Interviewer: A tyrosine in a helix near the end of the chain stands out at this site on our target, a BrnT family toxin from Sphingomonas. The target sequence is MEIEFDPAKRLLTLTDRRLDFLDAPRLFESRSLTVVDDRIDYGEERFVSYGFIDAIAIALVWTDREGVMRIISMRKMHIEEIQYVGLD

The binder is a nanobody, numbered sequentially rather than by an antibody scheme, and it starts as EVQLVESGGGLVQPGGSLRLSCAASDYPVSRLAVGWYRQAPGKGREFVAAIKVTGSTNYADSVKGRFTISRDNSKNTVYLQMNSLRAEDTAVYYCAAIILPDFEKEYWGQGTQVTVSS

Predicted structure:
């Protein structure tokens, strides 16, 4: 799985949340759910993938760019969000 | 954007059954996380049952084995089958939905009264 990202955003996410964009492919190694993020017209299709990395529930925002997954953001799922998704 | 209308409440004797409906409009129910909640007079609102986006279900301990939540995509409706009803099940029942990924925006129905009385 090929990924790309903004290096400054990766550093901020690693520093502020202790989550590394380089780990994003690991989210898809177990049960995951991907939905289209259509809350706003971003000018391109955006996706949110829910899954687990090292037993931590993660929400990953990304877009497809010609077969490369561009990582936009990565965060821990909120407890209510885990309840709604249904992967546990 | 999604509108929810509950129906199917009423008066029933202990041990009886009711089936509640939560009809969704303006959005496909197959893409919703839907839950049932209830509120008795003078009490807070409590979780009853949910059907999640993946189709998996979970129940409050107090209703396990008696209540069954299900989803019918062709009717765009979520159901709560309530069996072996007890007086403590008396409440206004609400359905609520979440459209992922916007988990902070909850859509609520107006509620339907269930009364279990001997």
């Amino acid at each position: 799985m090929e990924i790309e990202f903004d290096p400054a955003k990766r550093l901020l996410t690693l520093t502020d949340r202790r989550l590394d964009f380089l780990d994003a492919p690991r989210l898809f190694e177990s049960r995951s759910l991907t939905v289209v993020d259509d809350r706003i017209d971003y000018g391109e299709e955006r996706f949110v993938s829910y899954g687990f990395i090292d037993a931590i529930a993660i929400a990953l925002v990304w877009t497809d760019r010609e077969g490369v997954m561009r990582i936009i953001s990565m965060r821990k799922m909120h407890i209510e969000e885990i309840q709604y998704v249904g992967l546990d | 954007e999604v509108q929810l209308v509950e129906s199917g409440g009423g008066l029933v004797q202990p041990g009886g059954s009711l089936r509640l409906s939560c009809a969704a409009s303006d959005y496909p129910v197959s893409r919703l996380a839907v839950g049932w909640y209830r509120q008795a007079p003078g009490k807070g609102r409590e979780f009853v049952a949910a059907i999640k986006v993946t189709g998996s279900t979970n129940y409050a301990d107090s209703v396990k084995g008696r209540f069954t939540i299900s989803r019918d995509n062709s009717k765009n409706t979520v159901y709560l089958q309530m069996n072996s009803l007890r007086a403590e099940d008396t409440a206004v029942y609400y359905c609520a939905a979440i459209i992922l990924p916007d988990f902070e925006k909850e859509y609520w129905g107006q509620g339907t009264q269930v009364t279990v009385s001997s």

Where does that tyrosine fit in?

Designer: It is the target's Tyr84, contacted by all three of the nanobody's binding loops, the CDRs. Every structure and every change in binding here is computed, with no measurement to confirm it. We compare each variant with the reference, the best design so far.

Interviewer: Take the binder's leucine 100 to threonine, in CDR3. Is that a stronger binder or a weaker one?

Designer: A much weaker one, by prediction. Leu100 rests against the target's Val85, and with threonine no reliable complex emerges. A shorter, more polar side chain probably covers that hydrophobic spot poorly.

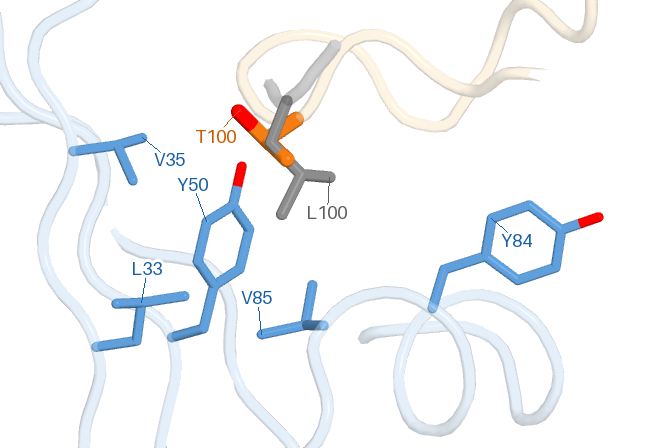
Leucine 100 to threonine near Tyr84 and Val85, with the old side chain gray, the new one orange and target residues blue. Only one of the repeated predictions is pictured each time, with dashes for its possible hydrogen bonds; a bond that most other predictions lack is treated as absent in the text.

Interviewer: Would you label valine 53 to glycine, in CDR2, beneficial, detrimental or neutral?

Designer: Detrimental, as modelled. Val53 touches the target's Leu33 and forms a backbone-to-backbone hydrogen bond with Tyr84. With glycine the binder's placement becomes uncertain, perhaps because it removes the nonpolar contact and loosens that backbone.

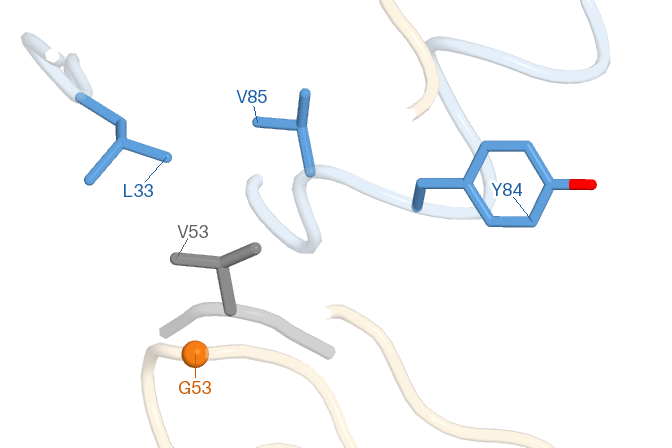
Valine 53 to glycine, overlaid on the reference pose, with the target's Leu33, Tyr84 and Val85.

Interviewer: What's the likely effect of phenylalanine 103 to leucine, in CDR3?

Designer: Likely no real change in predicted binding. Phe103 lies against the target's His78, Glu81 and Tyr84, and leucine gives up only His78. A smaller hydrophobic group seems sufficient, though the reference stays as it is.

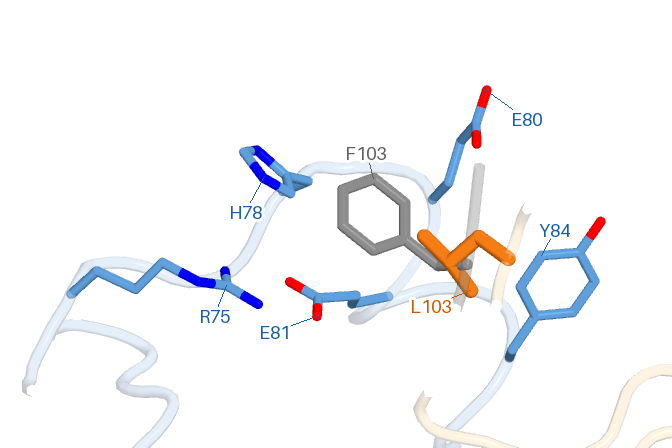
Phenylalanine 103 to leucine beside the target's His78, Glu81 and Tyr84.

Interviewer: Does aspartate 102 to glycine, next door, strengthen or weaken binding?

Designer: The prediction is that it weakens it. Asp102 sits against the target's Arg39, and the glycine variant has no dependable pose. Losing a negative charge beside arginine could be responsible, as could a floppier loop.

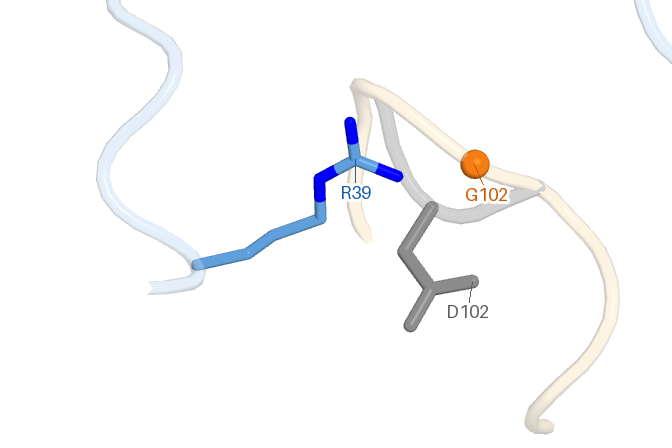
Aspartate 102 to glycine beside the target's Arg39.

Interviewer: Which label suits leucine 100 to tryptophan?

Designer: Strongly detrimental, computationally. Where leucine meets the target's Val85, tryptophan leaves the model without a convincing fit. Given the threonine result too, I infer that this spot needs a hydrophobic group of a particular size.

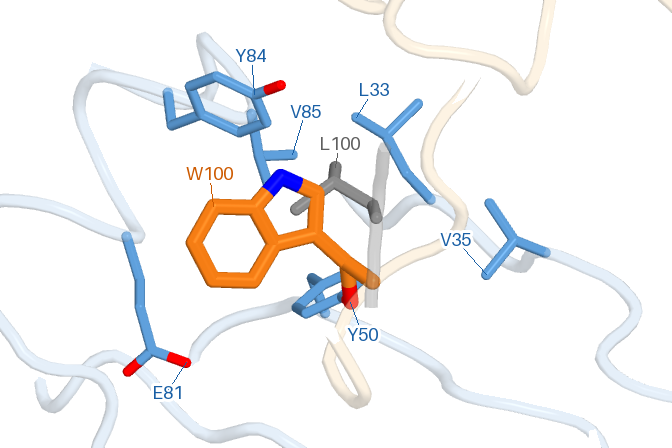
Leucine 100 to tryptophan among the target's Leu33, Val35, Tyr50, Tyr84 and Val85.

Interviewer: What should we expect from valine 53 to isoleucine?

Designer: A predicted gain in binding. Isoleucine keeps the contact with the target's Leu33 and the backbone bond to Tyr84, and its extra carbon may fill the space better. Elsewhere, the binder's Phe103 picks up Glu80, while Leu100 loses Val85. This becomes the reference.

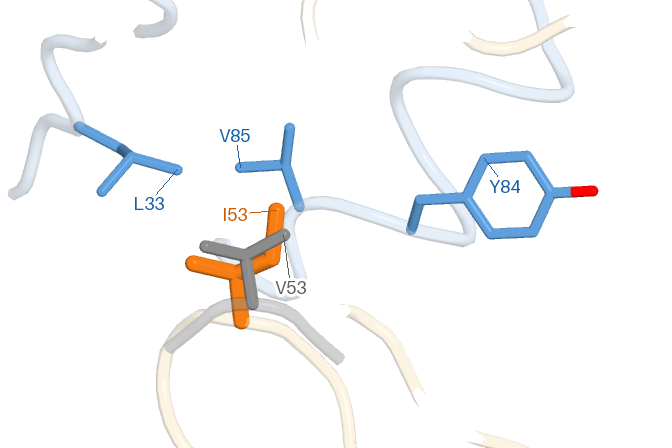
Valine 53 to isoleucine with the target's Leu33, Tyr84 and Val85.

Interviewer: And lysine 52 to serine, also in CDR2: stronger or weaker?

Designer: Much stronger, according to the model. Lys52 hydrogen-bonds to the backbone of the target's Gln83 and leans on Gln83, Tyr84 and Gly86. Serine only grazes that stretch, and the binder's Thr54 stops packing against Gly86. Those losses don't explain a gain, but removing a long, charged side chain may let the loop settle more comfortably. Ser52 joins Ile53 in the reference.

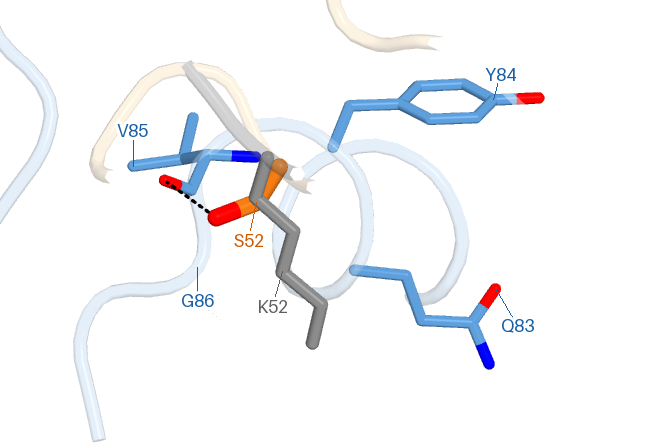
Lysine 52 to serine along the target's Gln83, Tyr84, Val85 and Gly86.

Interviewer: How would you classify leucine 100 to phenylalanine?

Designer: As highly detrimental to predicted binding. In the current reference, Leu100 contacts the target's Tyr50. Pairing aromatic rings might sound attractive, but phenylalanine yields no trustworthy pose. Like tryptophan, it may be too bulky and rigid here.

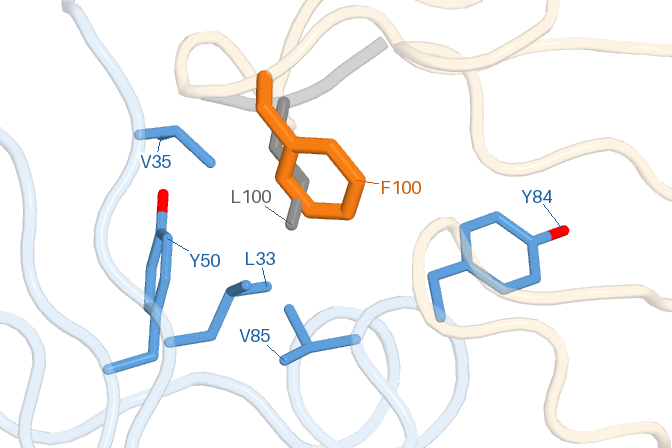
Leucine 100 to phenylalanine near the target's Val35, Tyr50 and Val85.

Interviewer: What is isoleucine 98 to phenylalanine, in CDR3, likely to do?

Designer: It likely costs a great deal of binding in the model. Ile98 presses against the target's Tyr84, and with phenylalanine the docking becomes unreliable. The ring may not fit where the compact, branched isoleucine does.

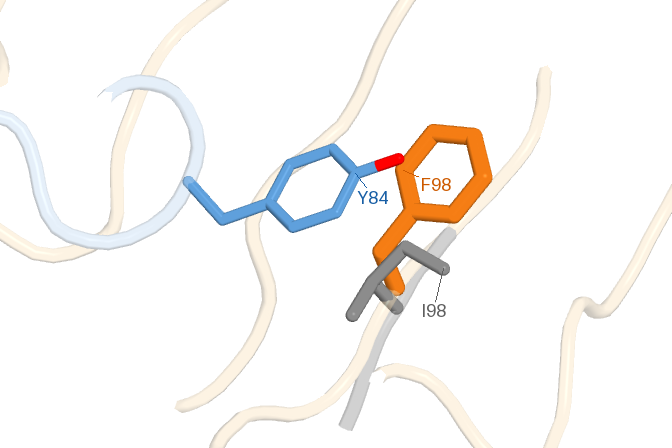
Isoleucine 98 to phenylalanine, superimposed on the reference pose, beside the target's Tyr84.

Interviewer: Is the isoleucine 53 to leucine variant stronger or weaker than the reference?

Designer: Neither; it is predicted to bind about equally. Leucine preserves both the packing with the target's Leu33 and the backbone bond to Tyr84. Size and hydrophobicity appear to matter more here than branching. Ile53 stays.

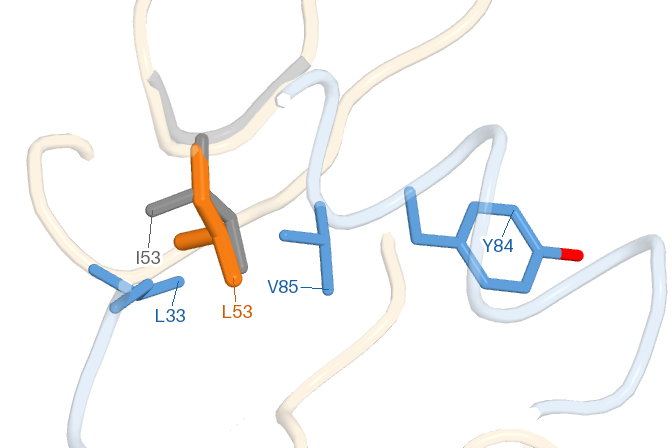
Isoleucine 53 to leucine with the target's Leu33, Tyr84 and Val85.

Interviewer: Beneficial, detrimental or neutral for isoleucine 98 to threonine?

Designer: Neutral, as computed. Threonine still meets the target's Tyr84, and the binder's Leu100 now reaches that ring too. Threonine and isoleucine both branch at the beta carbon, next to the backbone, which may make the added polarity tolerable. The reference keeps Ile98.

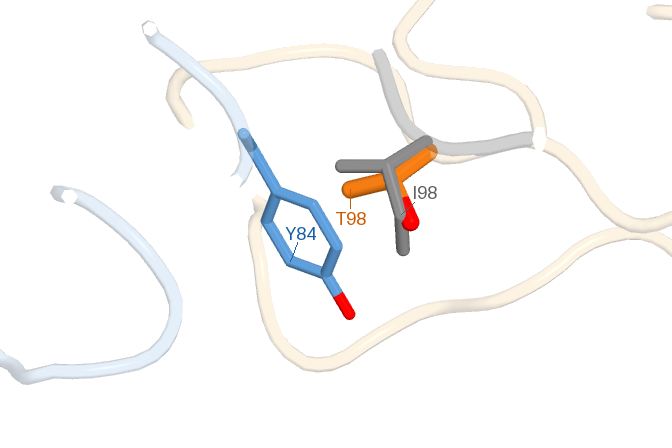
Isoleucine 98 to threonine beside the target's Tyr84.

Interviewer: What's the probable effect of phenylalanine 103 to lysine?

Designer: A large predicted loss. Phe103 lies across the target's His78, Glu80, Glu81 and Tyr84, whereas the lysine variant finds no clear position. The glutamates might seem to invite a positive charge, but since leucine is tolerated, hydrophobic cover is probably what counts.

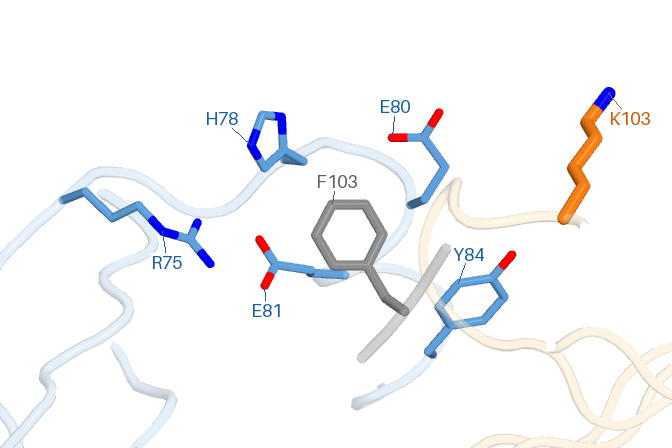
Phenylalanine 103 to lysine, placed on the reference pose, with the target's His78, Glu80, Glu81 and Tyr84.

Interviewer: Does isoleucine 53 to tryptophan give a stronger or a weaker binder?

Designer: A far weaker one is expected. Isoleucine fits against the target's Leu33 while its backbone bonds to Tyr84; with tryptophan, no credible arrangement appears. The gain from valine to isoleucine seems to have a size limit, and the double ring may push the backbones apart.

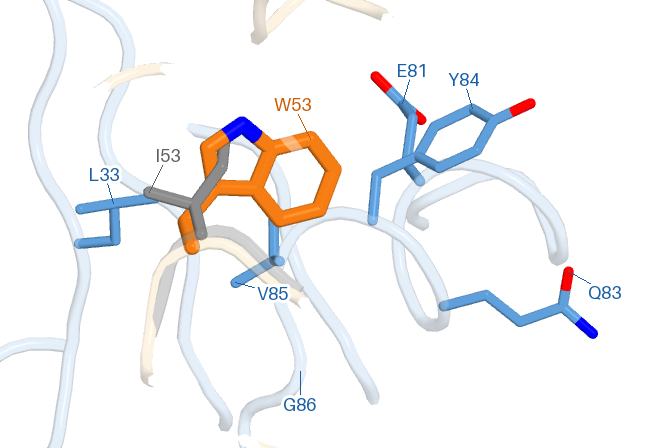
Isoleucine 53 to tryptophan, overlaid on the reference pose, near the target's Leu33, Tyr84 and Val85.

Interviewer: Choose a label for serine 56 to glycine, in CDR2.

Designer: Neutral, in the prediction. Ser56 hydrogen-bonds to the backbone of the target's Gly86, while glycine makes no lasting contact. That bond apparently adds little, perhaps because water can replace it. The reference is unchanged.

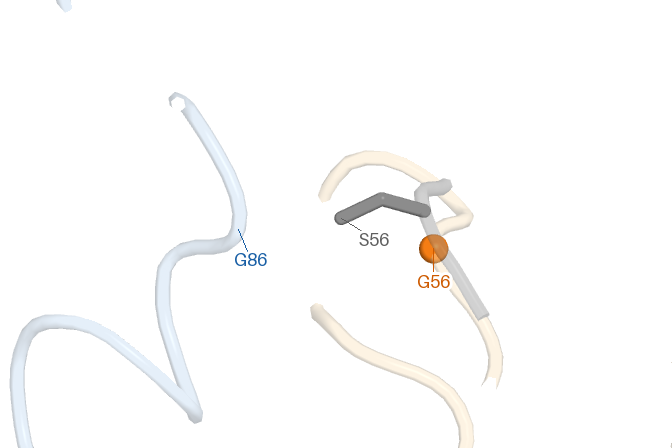
Serine 56 to glycine beside the target's Gly86.

Interviewer: What's likely with alanine 33 to leucine, in the binder's CDR1?

Designer: Likely a steep drop in modelled binding. The binder's Ala33 tucks against the target's Tyr84, and leucine leaves the pose in doubt. There may be room for little more than a methyl group beside that ring.

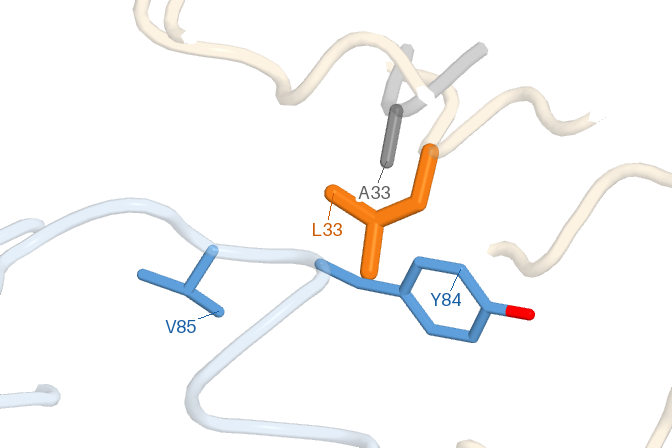
Alanine 33 to leucine near the target's Tyr84 and Val85.

Interviewer: Stronger or weaker with isoleucine 98 to leucine?

Designer: Far weaker, the calculations suggest. Isoleucine contacts the target's Tyr84, yet its isomer gives no settled complex. Leucine and phenylalanine both branch farther from the backbone and both fare badly, while threonine holds up. That points to beta branching as the important feature.

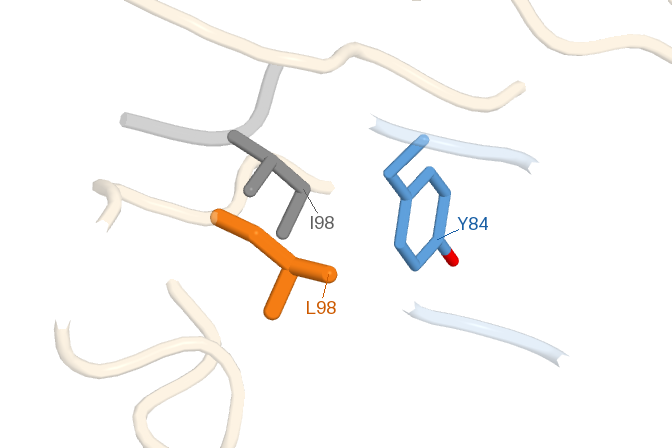
Isoleucine 98 to leucine beside the target's Tyr84.

Interviewer: Which label goes with threonine 54 to leucine, in CDR2?

Designer: Beneficial, by prediction. In the reference, Thr54 touches the target's Leu33 and Leu87, and its side chain hydrogen-bonds to the Val85 and Gly86 backbone. Leucine gives up those bonds and Leu87, packing instead against Arg31, Leu33 and Val85. The position's own backbone bonds to Arg31 and Val85 survive. Meanwhile, the binder's Leu100 gains Val35, and Ser56 loses its bond to Gly86. Better nonpolar packing plausibly outweighs the lost polar contacts, and Leu54 enters the reference.

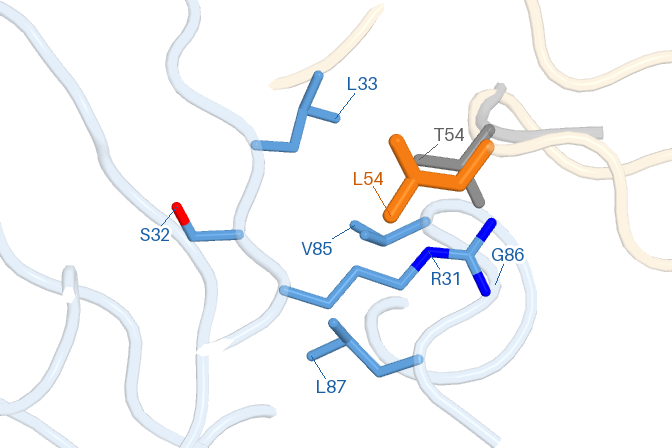
Threonine 54 to leucine among the target's Arg31, Leu33, Val85, Gly86 and Leu87.

Interviewer: Which design comes out best overall?

Designer: The one combining lysine 52 to serine, valine 53 to isoleucine and threonine 54 to leucine, all in CDR2. Its interface is modelled with confidence, and it is predicted to bind far better than the starting nanobody. Its sequence is EVQLVESGGGLVQPGGSLRLSCAASDYPVSRLAVGWYRQAPGKGREFVAAISILGSTNYADSVKGRFTISRDNSKNTVYLQMNSLRAEDTAVYYCAAIILPDFEKEYWGQGTQVTVSS

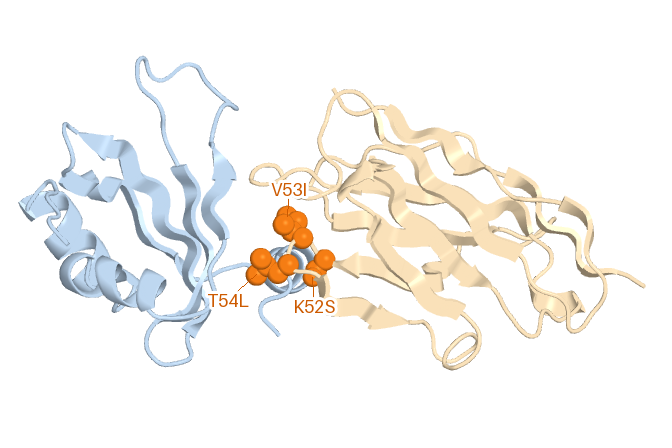
The whole final complex, with the target pale blue, the binder pale orange and side chains that differ from the start as orange spheres.

Interviewer: So what does this target want from a binder?

Designer: The predictions favor closely fitted, mostly nonpolar side chains around the target's Tyr84. That means a small alanine at binder position 33, a beta-branched isoleucine or threonine at 98, and phenylalanine or leucine at 103.

In CDR2, they favor serine over lysine at 52, isoleucine or leucine at 53, and leucine at 54. Positions 53 and 54 cover the target's Leu33 while their backbones bond to Tyr84 and Val85; the serine side chain at 56 looks dispensable. In CDR3, they favor keeping Leu100 against the target's Val35 and Tyr50, and Asp102 beside Arg39. The binder's Pro101 contacts Asp37, Arg39 and Val48, though no variant tests it.

They argue against aromatic bulk at 53, 98 and 100, leucine at 33 or 98, threonine at 100, glycine at 53 or 102, and lysine at 103. Shape appears to matter as much as hydrophobicity, so even leucine, favored at several positions, has to suit the space it is given.